The target was a DUF3168 domain-containing protein from an unclassified Mesorhizobium.

Target sequence: MSAALDLQDLILNTLTADAALMTMINGVWDQPPVAATSFADPKAAYISFGPHDYAEDDDEGIVSGIHTFQLDVWSRTVGFPASKQIGDRVKAILHEANLSVSTENALVEIRVPSVRYMRDPDGTTSRGIIKVTALIEEP

Starting minibinder sequence: GIDPAYWKKVFLETVKNGGTANEFFEEFEKYYRKHHHHHHHSRLHIKKVLFRLLRKIGLVQLFQKLKQ

Here is the predicted structure of the unmutated complex.
């Protein structure tokens, strides 16, 4: 099983299983449907998967890889608190969490090294950029 | 080096006694640091050593289930 696919599945299932997070967002999406991005959506907030990078982490004969990927928080409310509350919860769920993938791969460590918040130029959307790193040991 | 048979036994005893994955890792980390203290090693490096050992002895998947 692809380690990148394992990670995306793990993140999707872990975040959507968290009740506190799911009260604040309408979903975690690879490609959000138009309805999920609308002001008409009751929550008007979601998370989407962003860029995903892989780098080999050679450590004296230990075969592992560092995956760096981004989660984008989108909120179409007028203030920063919603996107910051969402980002804080995502970090609390993922940073140094004791998680496992269910395939022959193994999750050695997952971290959230940074989160950035900004407002889009149009002023109607706030955005959180969550960087996640995960080290995967492969067969 | 690291004795795979000894650590396999320690791991299986941890599972039998209801121990956690974190407790097992901490025991391995203490051992590793005591026997390799002449060269600094990050906690992450020690985790990588442990996961490779567990894979070699066929226990990596059981360890992952114990983490959950």
């Amino acid at each position: 099983m692809s380690a990148a696919l394992d990670l995306q599945d793990l993140i999707l299932n872990t975040l959507t299983a968290d009740a506190a997070l799911m009260t604040m967002i309408n979903g975690v999406w690879d490609q959000p449907p138009v309805a999920a991005t609308s002001f008409a959506d009751p929550k008007a907030a979601y998370i989407s998967f962003g860029p995903h990078d892989y780098a080999e982490d050679d450590d004296e004969g230990i075969v592992s890889g560092i995956h760096t990927f981004q989660l984008d928080v989108w909120s179409r409310t007028v203030g920063f608190p919603a996107s910051k509350q969402i980002g804080d919860r995502v970090k609390a769920i993922l940073h140094e969490a004791n998680l496992s993938v269910s395939t022959e791969n193994a999750l050695v460590e997952i971290r959230v090294p940074s989160v950035r918040y900004m407002r889009d130029p149009d002023g109607t959307t706030s955005r959180g950029i969550i960087k996640v790193t995960a080290l995967i040991e492969e067969p | 080096g690291i004795d795979p048979a000894y650590w396999k036994k320690v791991f299986l005893e941890t599972v039998k006694n209801g121990g956690t994955a974190n407790e097992f890792f901490e025991e391995f980390e203490k051992y590793y640091r005591k026997h390799h203290h002449h060269h600094h090693h990050s906690r992450l490096h020690i985790k990588k050593v442990l996961f490779r050992l567990l894979r070699k002895i066929g226990l990596v998947q059981l360890f992952q289930k114990l983490k959950q």

All structures and effects described here came from computational prediction, and none was measured.

## Mutant 1: Lys67Arg

The starting design served as the first template, the running best against which a mutant was compared. Its Lys67, in helix 4, lay against target Asn98 and hydrogen-bonded to the backbone of target Leu99 and Leu107. With Lys67Arg, predicted binding was stronger, and the mutant became the template.

Arginine kept these contacts and added a hydrogen bond to the backbone of target Val108, while its own backbone bonded to Asn98. Its broad guanidinium group can donate to several carbonyls at once, which probably outweighed the hydrogen bonds lost at binder Gln64.

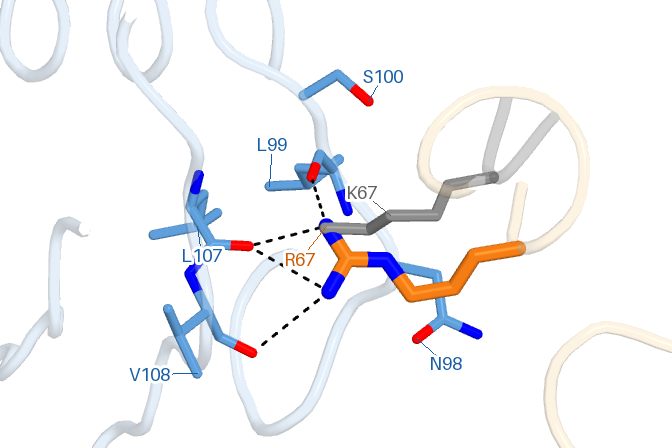
Lys67Arg with target Asn98, Leu99, Leu107 and Val108, showing the old side chain in gray, the new one in orange and target residues in blue. The close-ups each come from a single predicted structure, whose polar contacts are dashed; a bond that most other predictions lack is treated as absent in the text.

## Mutant 2: Arg52Trp and Val60Leu

Binder Arg52, in helix 3, formed a salt bridge with target Glu137 and hydrogen-bonded to the backbone of target Val63 and Glu138. Binder Val60, in helix 4, only grazed target Ala106. The double mutant was predicted to bind better, and both substitutions were carried forward.

Trp52 gave up the polar bonds and rested against target Ile62 and Glu137, while Leu60 remained marginal. Binder Lys47 and Lys48 gained hydrogen bonds, although binder Phe51 lost some packing. Covering Ile62 with a large ring may have helped, but neither substitution could be credited separately.

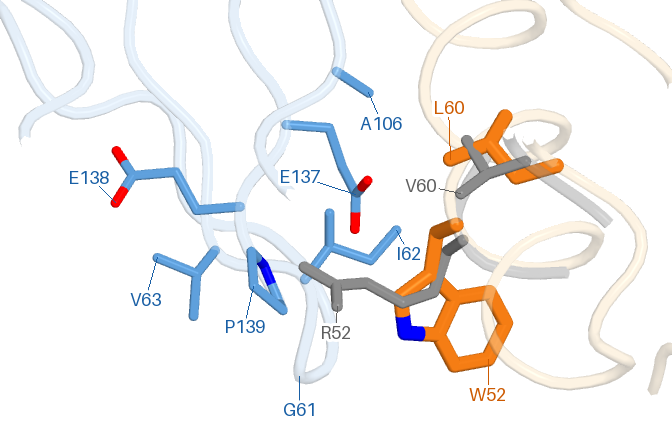
Arg52Trp and Val60Leu with target Ile62, Val63, Ala106, Glu137 and Glu138.

## Mutant 3: Leu60Asp

Binder Leu60 made only a glancing contact with target Ala106. Replacing it with aspartate left predicted binding much weaker, and the template was kept.

Asp60 had no stable partner on the target, and binder Lys47 and Lys48 lost their newly gained bonds to target Val108 and Ser64. So faint an original contact hardly explained so large an effect. A nonpolar residue here may support the binder's own helical packing, or a carboxylate may be unwelcome near this acidic target surface.

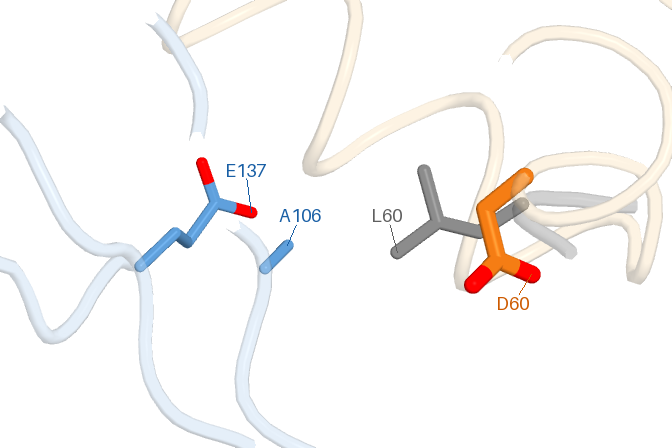
Leu60Asp with target Ala106 and Glu137.

## Mutant 4: Lys48Leu

Binder Lys48, in helix 3, formed a salt bridge with target Asp57 and hydrogen-bonded to that residue's backbone and to target Ser64. It also lay against target Ile62, Ser64 and Leu135. The leucine mutant was predicted to bind worse and was not retained.

Leu48 preserved the packing and extended it to target Glu137, but made none of the polar bonds. Leucine apparently could stand in for the hydrocarbon stem of lysine, though not for its charged tip.

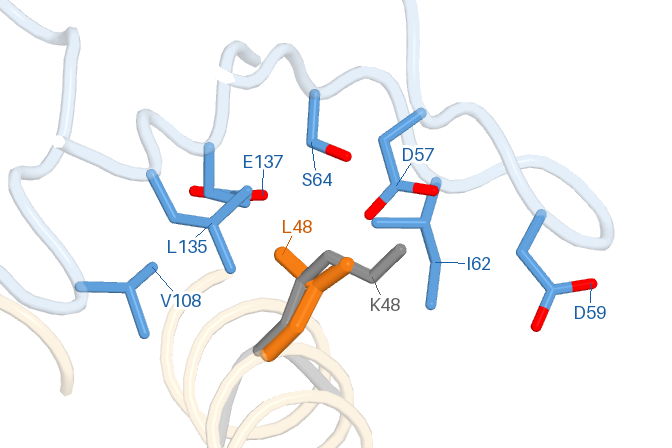
Lys48Leu with target Asp57, Ile62, Ser64, Leu135 and Glu137.

## Mutant 5: Leu44Ile and Lys47Gln

Both positions lay in helix 3. Binder Leu44 rested on target Glu109 and Leu135, while binder Lys47 formed a salt bridge with Glu109, lay along target Val108 and hydrogen-bonded to its backbone. Together the substitutions weakened predicted binding, so the template stood.

Ile44 touched Glu109 but no longer reached Leu135. Gln47 kept the interactions with Val108 but, being neutral, lost the salt bridge. Either loss could have contributed, and this mutant did not separate them.

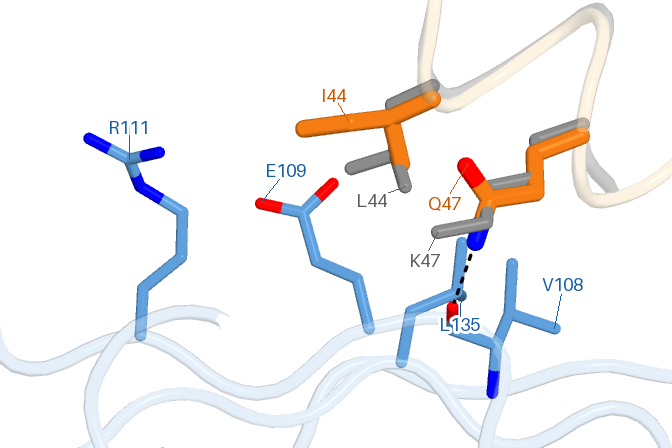
Leu44Ile and Lys47Gln with target Val108, Glu109 and Leu135.

## Mutant 6: Lys47Ile

Binder Lys47, which engaged target Val108 and Glu109, was here replaced alone. The mutant was predicted to bind worse than the template and was set aside.

Ile47 still lay against Val108, but could form neither the backbone hydrogen bond nor the salt bridge. Since glutamine had also lost the pairing with Glu109, both mutants were consistent with a preference for positive charge at this position.

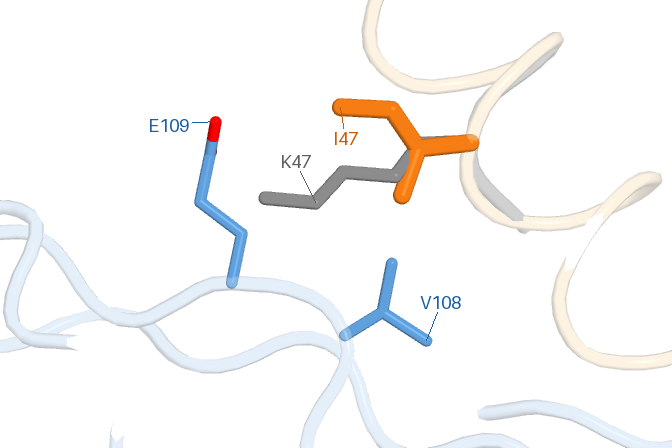
Lys47Ile with target Val108 and Glu109.

## Mutant 7: Leu44Asn

In the template, binder Leu44 spanned target Glu109 and Leu135. Predicted binding was weaker with asparagine, and leucine was retained.

Like isoleucine before it, Asn44 contacted only Glu109. That a polar and a nonpolar replacement both missed Leu135 suggested that the shape and reach of leucine mattered as well as its hydrophobicity.

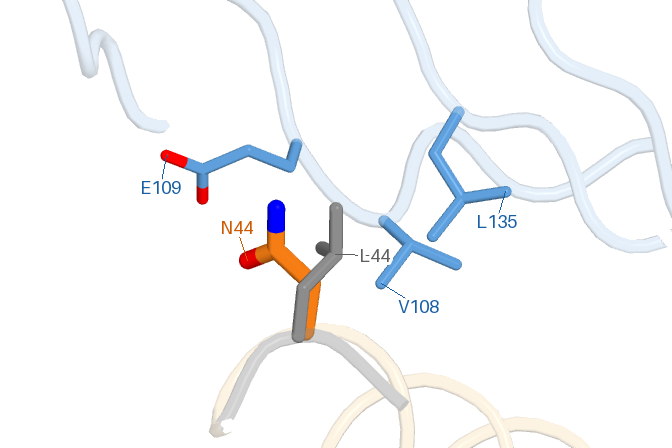
Leu44Asn with target Val108, Glu109 and Leu135.

## Mutant 8: Arg67Lys

Binder Arg67 lay against target Asn98, bonded to it through its own backbone, and hydrogen-bonded to the backbone of target Leu99 and Leu107. Restoring the original lysine gave a mutant predicted to bind worse, so arginine stayed.

In this background Lys67 touched Asn98 without forming any of those hydrogen bonds. The result agreed with mutant 1 and suggested that positive charge alone was not enough, with guanidinium better suited to the exposed carbonyls.

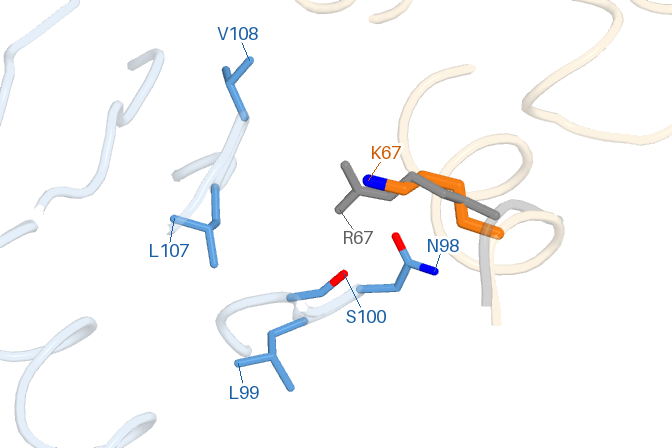
Arg67Lys with target Asn98, Leu99, Leu107 and Val108.

## Mutant 9: Gln68Asn

Gln68, the binder's C-terminal residue, brushed target Asn98 and Ser100. Shortening it to asparagine left predicted binding essentially unchanged, and the template was kept.

Asn68 made no persistent contact with the target. The light contacts of this probably mobile chain end seemed to contribute little.

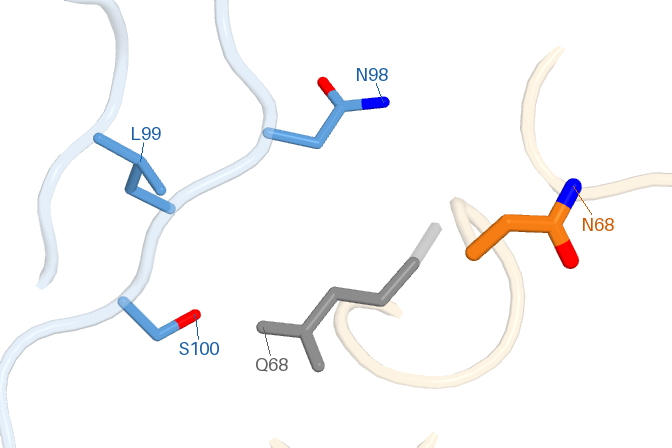
Gln68Asn with target Asn98, Leu99 and Ser100.

## Mutant 10: Lys48His and Arg67His

Binder Lys48 reached across target Ile62, Ser64 and Leu135 to pair with Asp57, while binder Arg67 held the target around Asn98, Leu99 and Leu107. With histidine at both positions, the mutant was predicted to bind far worse and was discarded.

The complex could not be modelled reliably, so no new contacts could be assigned. Histidine is shorter than either residue and mostly uncharged at neutral pH. It may have loosened both anchors, although the share of each was unknown.

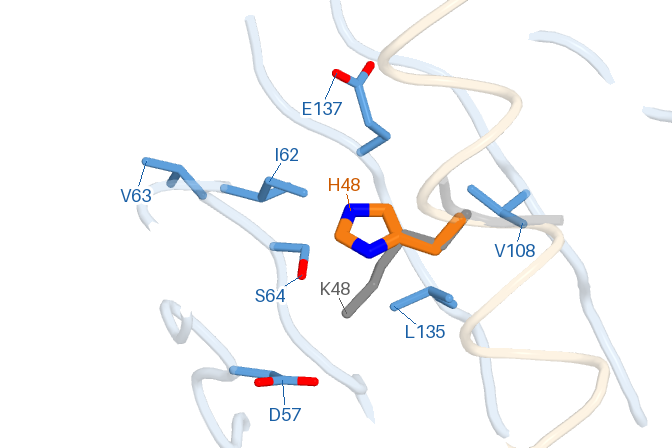
Lys48His with target Asp57, Ile62, Ser64, Leu135 and Glu137.

## Mutant 11: Arg55Gln

Binder Arg55, in helix 3, formed a salt bridge with target Glu137, lay against Glu137 and Pro139, and hydrogen-bonded to the backbone of target Glu104 and Glu137. Predicted binding fell sharply with glutamine, and the template remained in place.

Gln55 retained only the bond to Glu104, and the contacts of binder Lys48, Phe51 and Trp52 shifted. The length and charge of arginine probably allowed it to link the target's Glu104 loop to its C-terminal end, which a shorter neutral amide could not do.

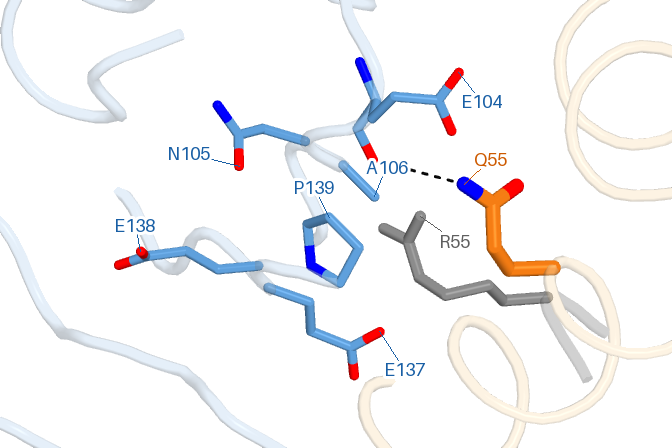
Arg55Gln with target Glu104, Glu137 and Pro139.

## Mutant 12: Val49Ala

Binder Val49, in helix 3, sat at the fringe of the interface, just touching target Ile62. The alanine mutant was predicted to bind worse and was not carried forward.

Ala49 made a similarly faint contact, while binder Trp52 lost its packing against target Glu137 and binder Phe51 gained contact with target Ala106. These small shifts did not clearly explain the outcome. Valine may have helped to position its neighbours.

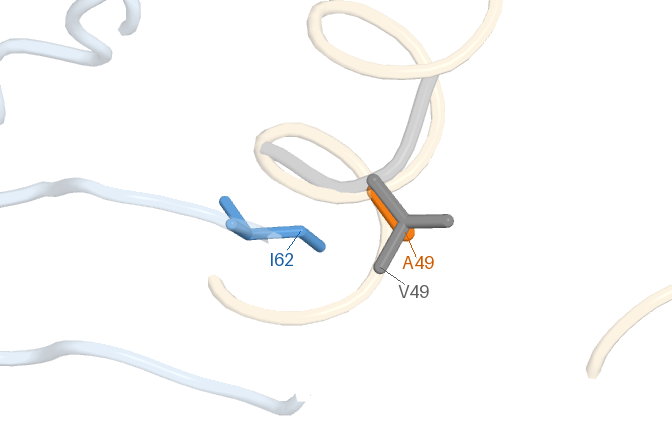
Val49Ala with target Ile62.

## Mutant 13: Lys48Asn

Binder Lys48 combined polar bonds to target Asp57 and Ser64 with packing against target Ile62 and Leu135. Asparagine made predicted binding much weaker, and lysine was kept.

No dependable binding arrangement emerged for this mutant. Asparagine lacks both the charge and the long nonpolar stem, which may explain why it fared worse than leucine, where the packing survived.

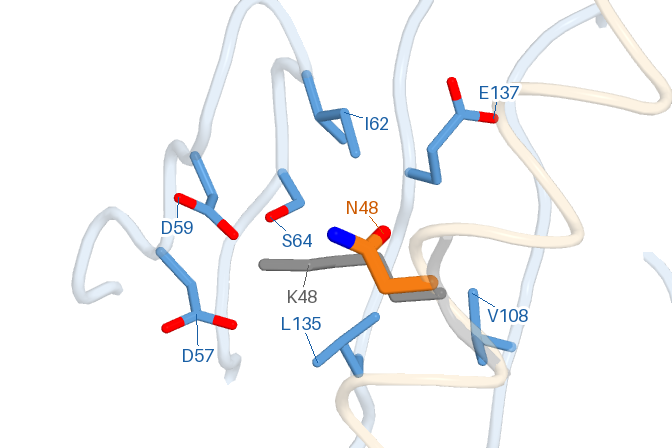
Lys48Asn, superposed on the template's pose, with target Asp57, Ile62, Ser64 and Leu135.

## Mutant 14: Leu44Gly and Arg55Phe

Binder Leu44 covered target Glu109 and Leu135, and binder Arg55, further along helix 3, engaged target Glu104, Glu137 and Pro139. The double mutant was predicted to bind much worse and was dropped.

Its placement on the target was too uncertain to define contacts. Glycine removes the side chain and tends to destabilize helices, while phenylalanine cannot supply the polar bonds of arginine. Both positions had been sensitive to single substitutions, so both may have contributed.

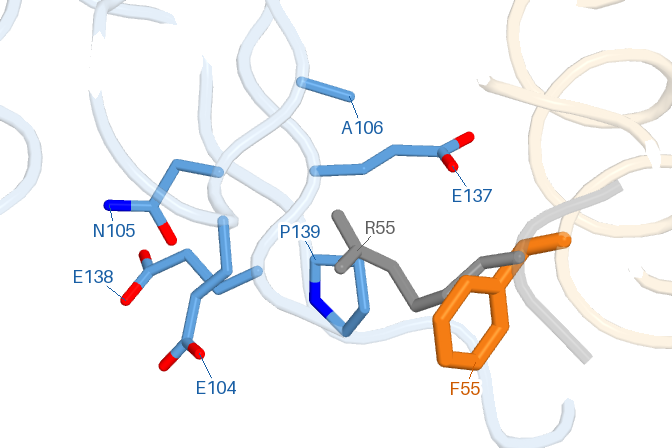
Arg55Phe with target Glu104, Glu137 and Pro139.

## Mutant 15: Phe51Lys and Gln68Met

Binder Phe51, in helix 3, rested on target Val108, and binder Gln68 lightly touched target Asn98 and Ser100. Predicted binding was far weaker for the pair, leaving the template unchanged.

Lys51 lay against target Ala106 and Val108 and hydrogen-bonded to the backbone of Leu107, while Met68 contacted Asn98. Elsewhere, binder Lys47 lost its salt bridge with target Glu109, and binder Arg55 and Arg67 also lost contacts. Placing a charge on a nonpolar patch, between Lys47 and Arg55, was a plausible cause, but an effect of Met68 could not be excluded.

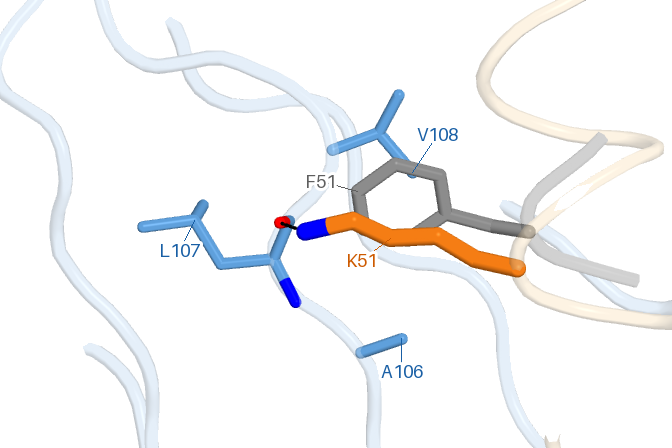
Phe51Lys with target Ala106, Leu107 and Val108.

## Mutant 16: Gln64Glu

Binder Gln64, in helix 4, by now only skimmed target Ser100, Ala106 and Leu107. The glutamate mutant was predicted to bind better and became the template.

Glu64 touched the same residues just as lightly. Binder Phe51 regained contact with target Ala106, but it had also done so in several mutants with weaker predicted binding, so the contacts did not account for the gain. Glutamate might have steadied its own helix by pairing with binder Arg67, about one turn away.

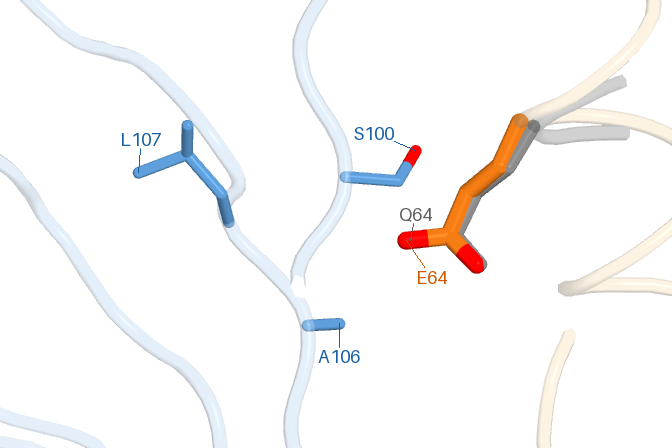
Gln64Glu with target Ser100, Ala106 and Leu107.

## Mutant 17: Lys48Leu

In the Glu64 template, binder Lys48 no longer hydrogen-bonded to target Ser64, but still paired with target Asp57 and lay against Ile62, Ser64 and Leu135. Leucine again weakened predicted binding and was not adopted.

As in mutant 4, Leu48 kept the packing and added target Glu137 while losing Asp57. The repeat pointed to the bonds with Asp57 as the main advantage of lysine.

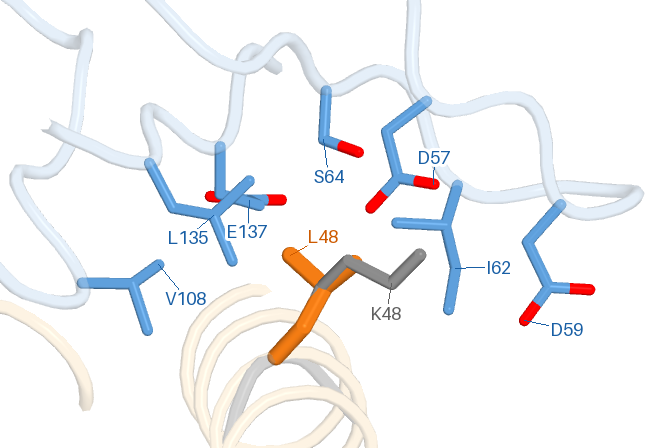
Lys48Leu in the Glu64 template, with target Asp57, Ile62, Ser64, Leu135 and Glu137.

## Mutant 18: Lys48Gln

Binder Lys48, bonded to target Asp57 and lying over Ile62, Ser64 and Leu135, was changed to glutamine. This mutant was predicted to bind far worse, and the template was retained.

As with asparagine, the prediction did not settle on a credible complex. Although longer, glutamine is still neutral and polar, and probably served neither the acidic residue nor the nonpolar surface well.

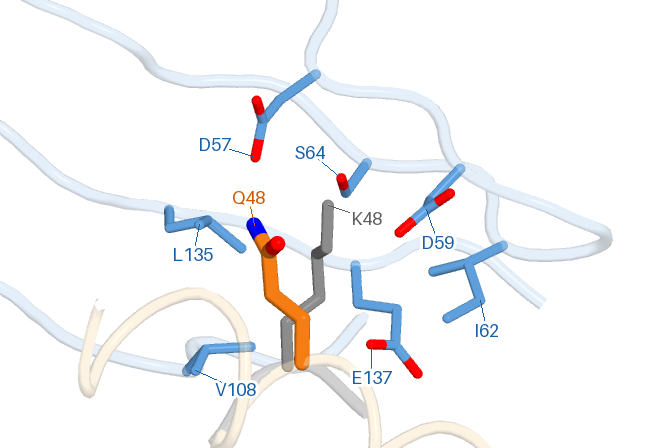
Lys48Gln, superposed on the template's pose, with target Asp57, Ile62, Ser64 and Leu135.

## Best design and preferences of the target

The best design was mutant 16, which carried Arg52Trp, Val60Leu, Gln64Glu and Lys67Arg. Its interface was modelled with confidence, and it was predicted to bind far better than the starting design.

Final sequence: GIDPAYWKKVFLETVKNGGTANEFFEEFEKYYRKHHHHHHHSRLHIKKVLFWLLRKIGLLQLFEKLRQ

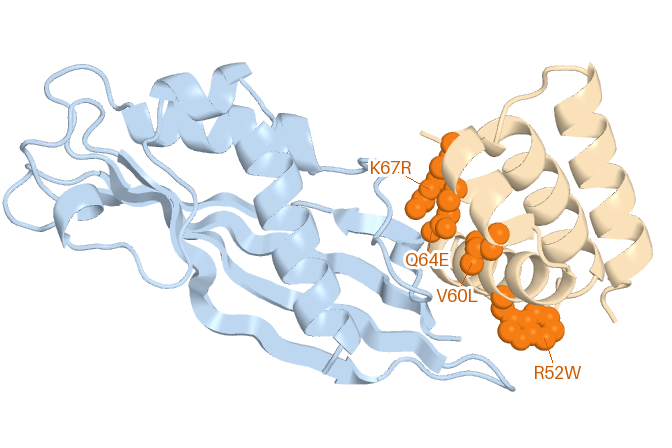
The final complex, with the target in pale blue, the binder in pale orange and side chains differing from the start as orange spheres.

The predictions favored a binder that combined long basic side chains with nonpolar packing, mostly from helix 3. Lys47 paired with target Glu109, and Lys48 reached target Asp57 across Ile62 and Leu135. Arg55 bonded to the backbone of target Glu104 and Glu137 and lay against Pro139, although its salt bridge was absent from the final model. From helix 4, arginine at 67 was preferred to lysine for the target backbone at Leu99, Leu107 and Val108.

Around these anchors, the favored residues were Leu44 against target Leu135, Phe51 over target Ala106 and Val108, and Trp52 on target Ile62, though the last two were supported only by double mutants. Binder Val49, a nonpolar residue at 60 and Glu64 were also preferred despite little direct contact, whereas position 68 tolerated shortening.

The predictions argued most strongly against neutral amides at binder positions 48 and 55 and aspartate at 60. They also disfavored removing the charge at 47, putting leucine at 48, shrinking 44 or 49 and, less certainly, placing a charge at 51.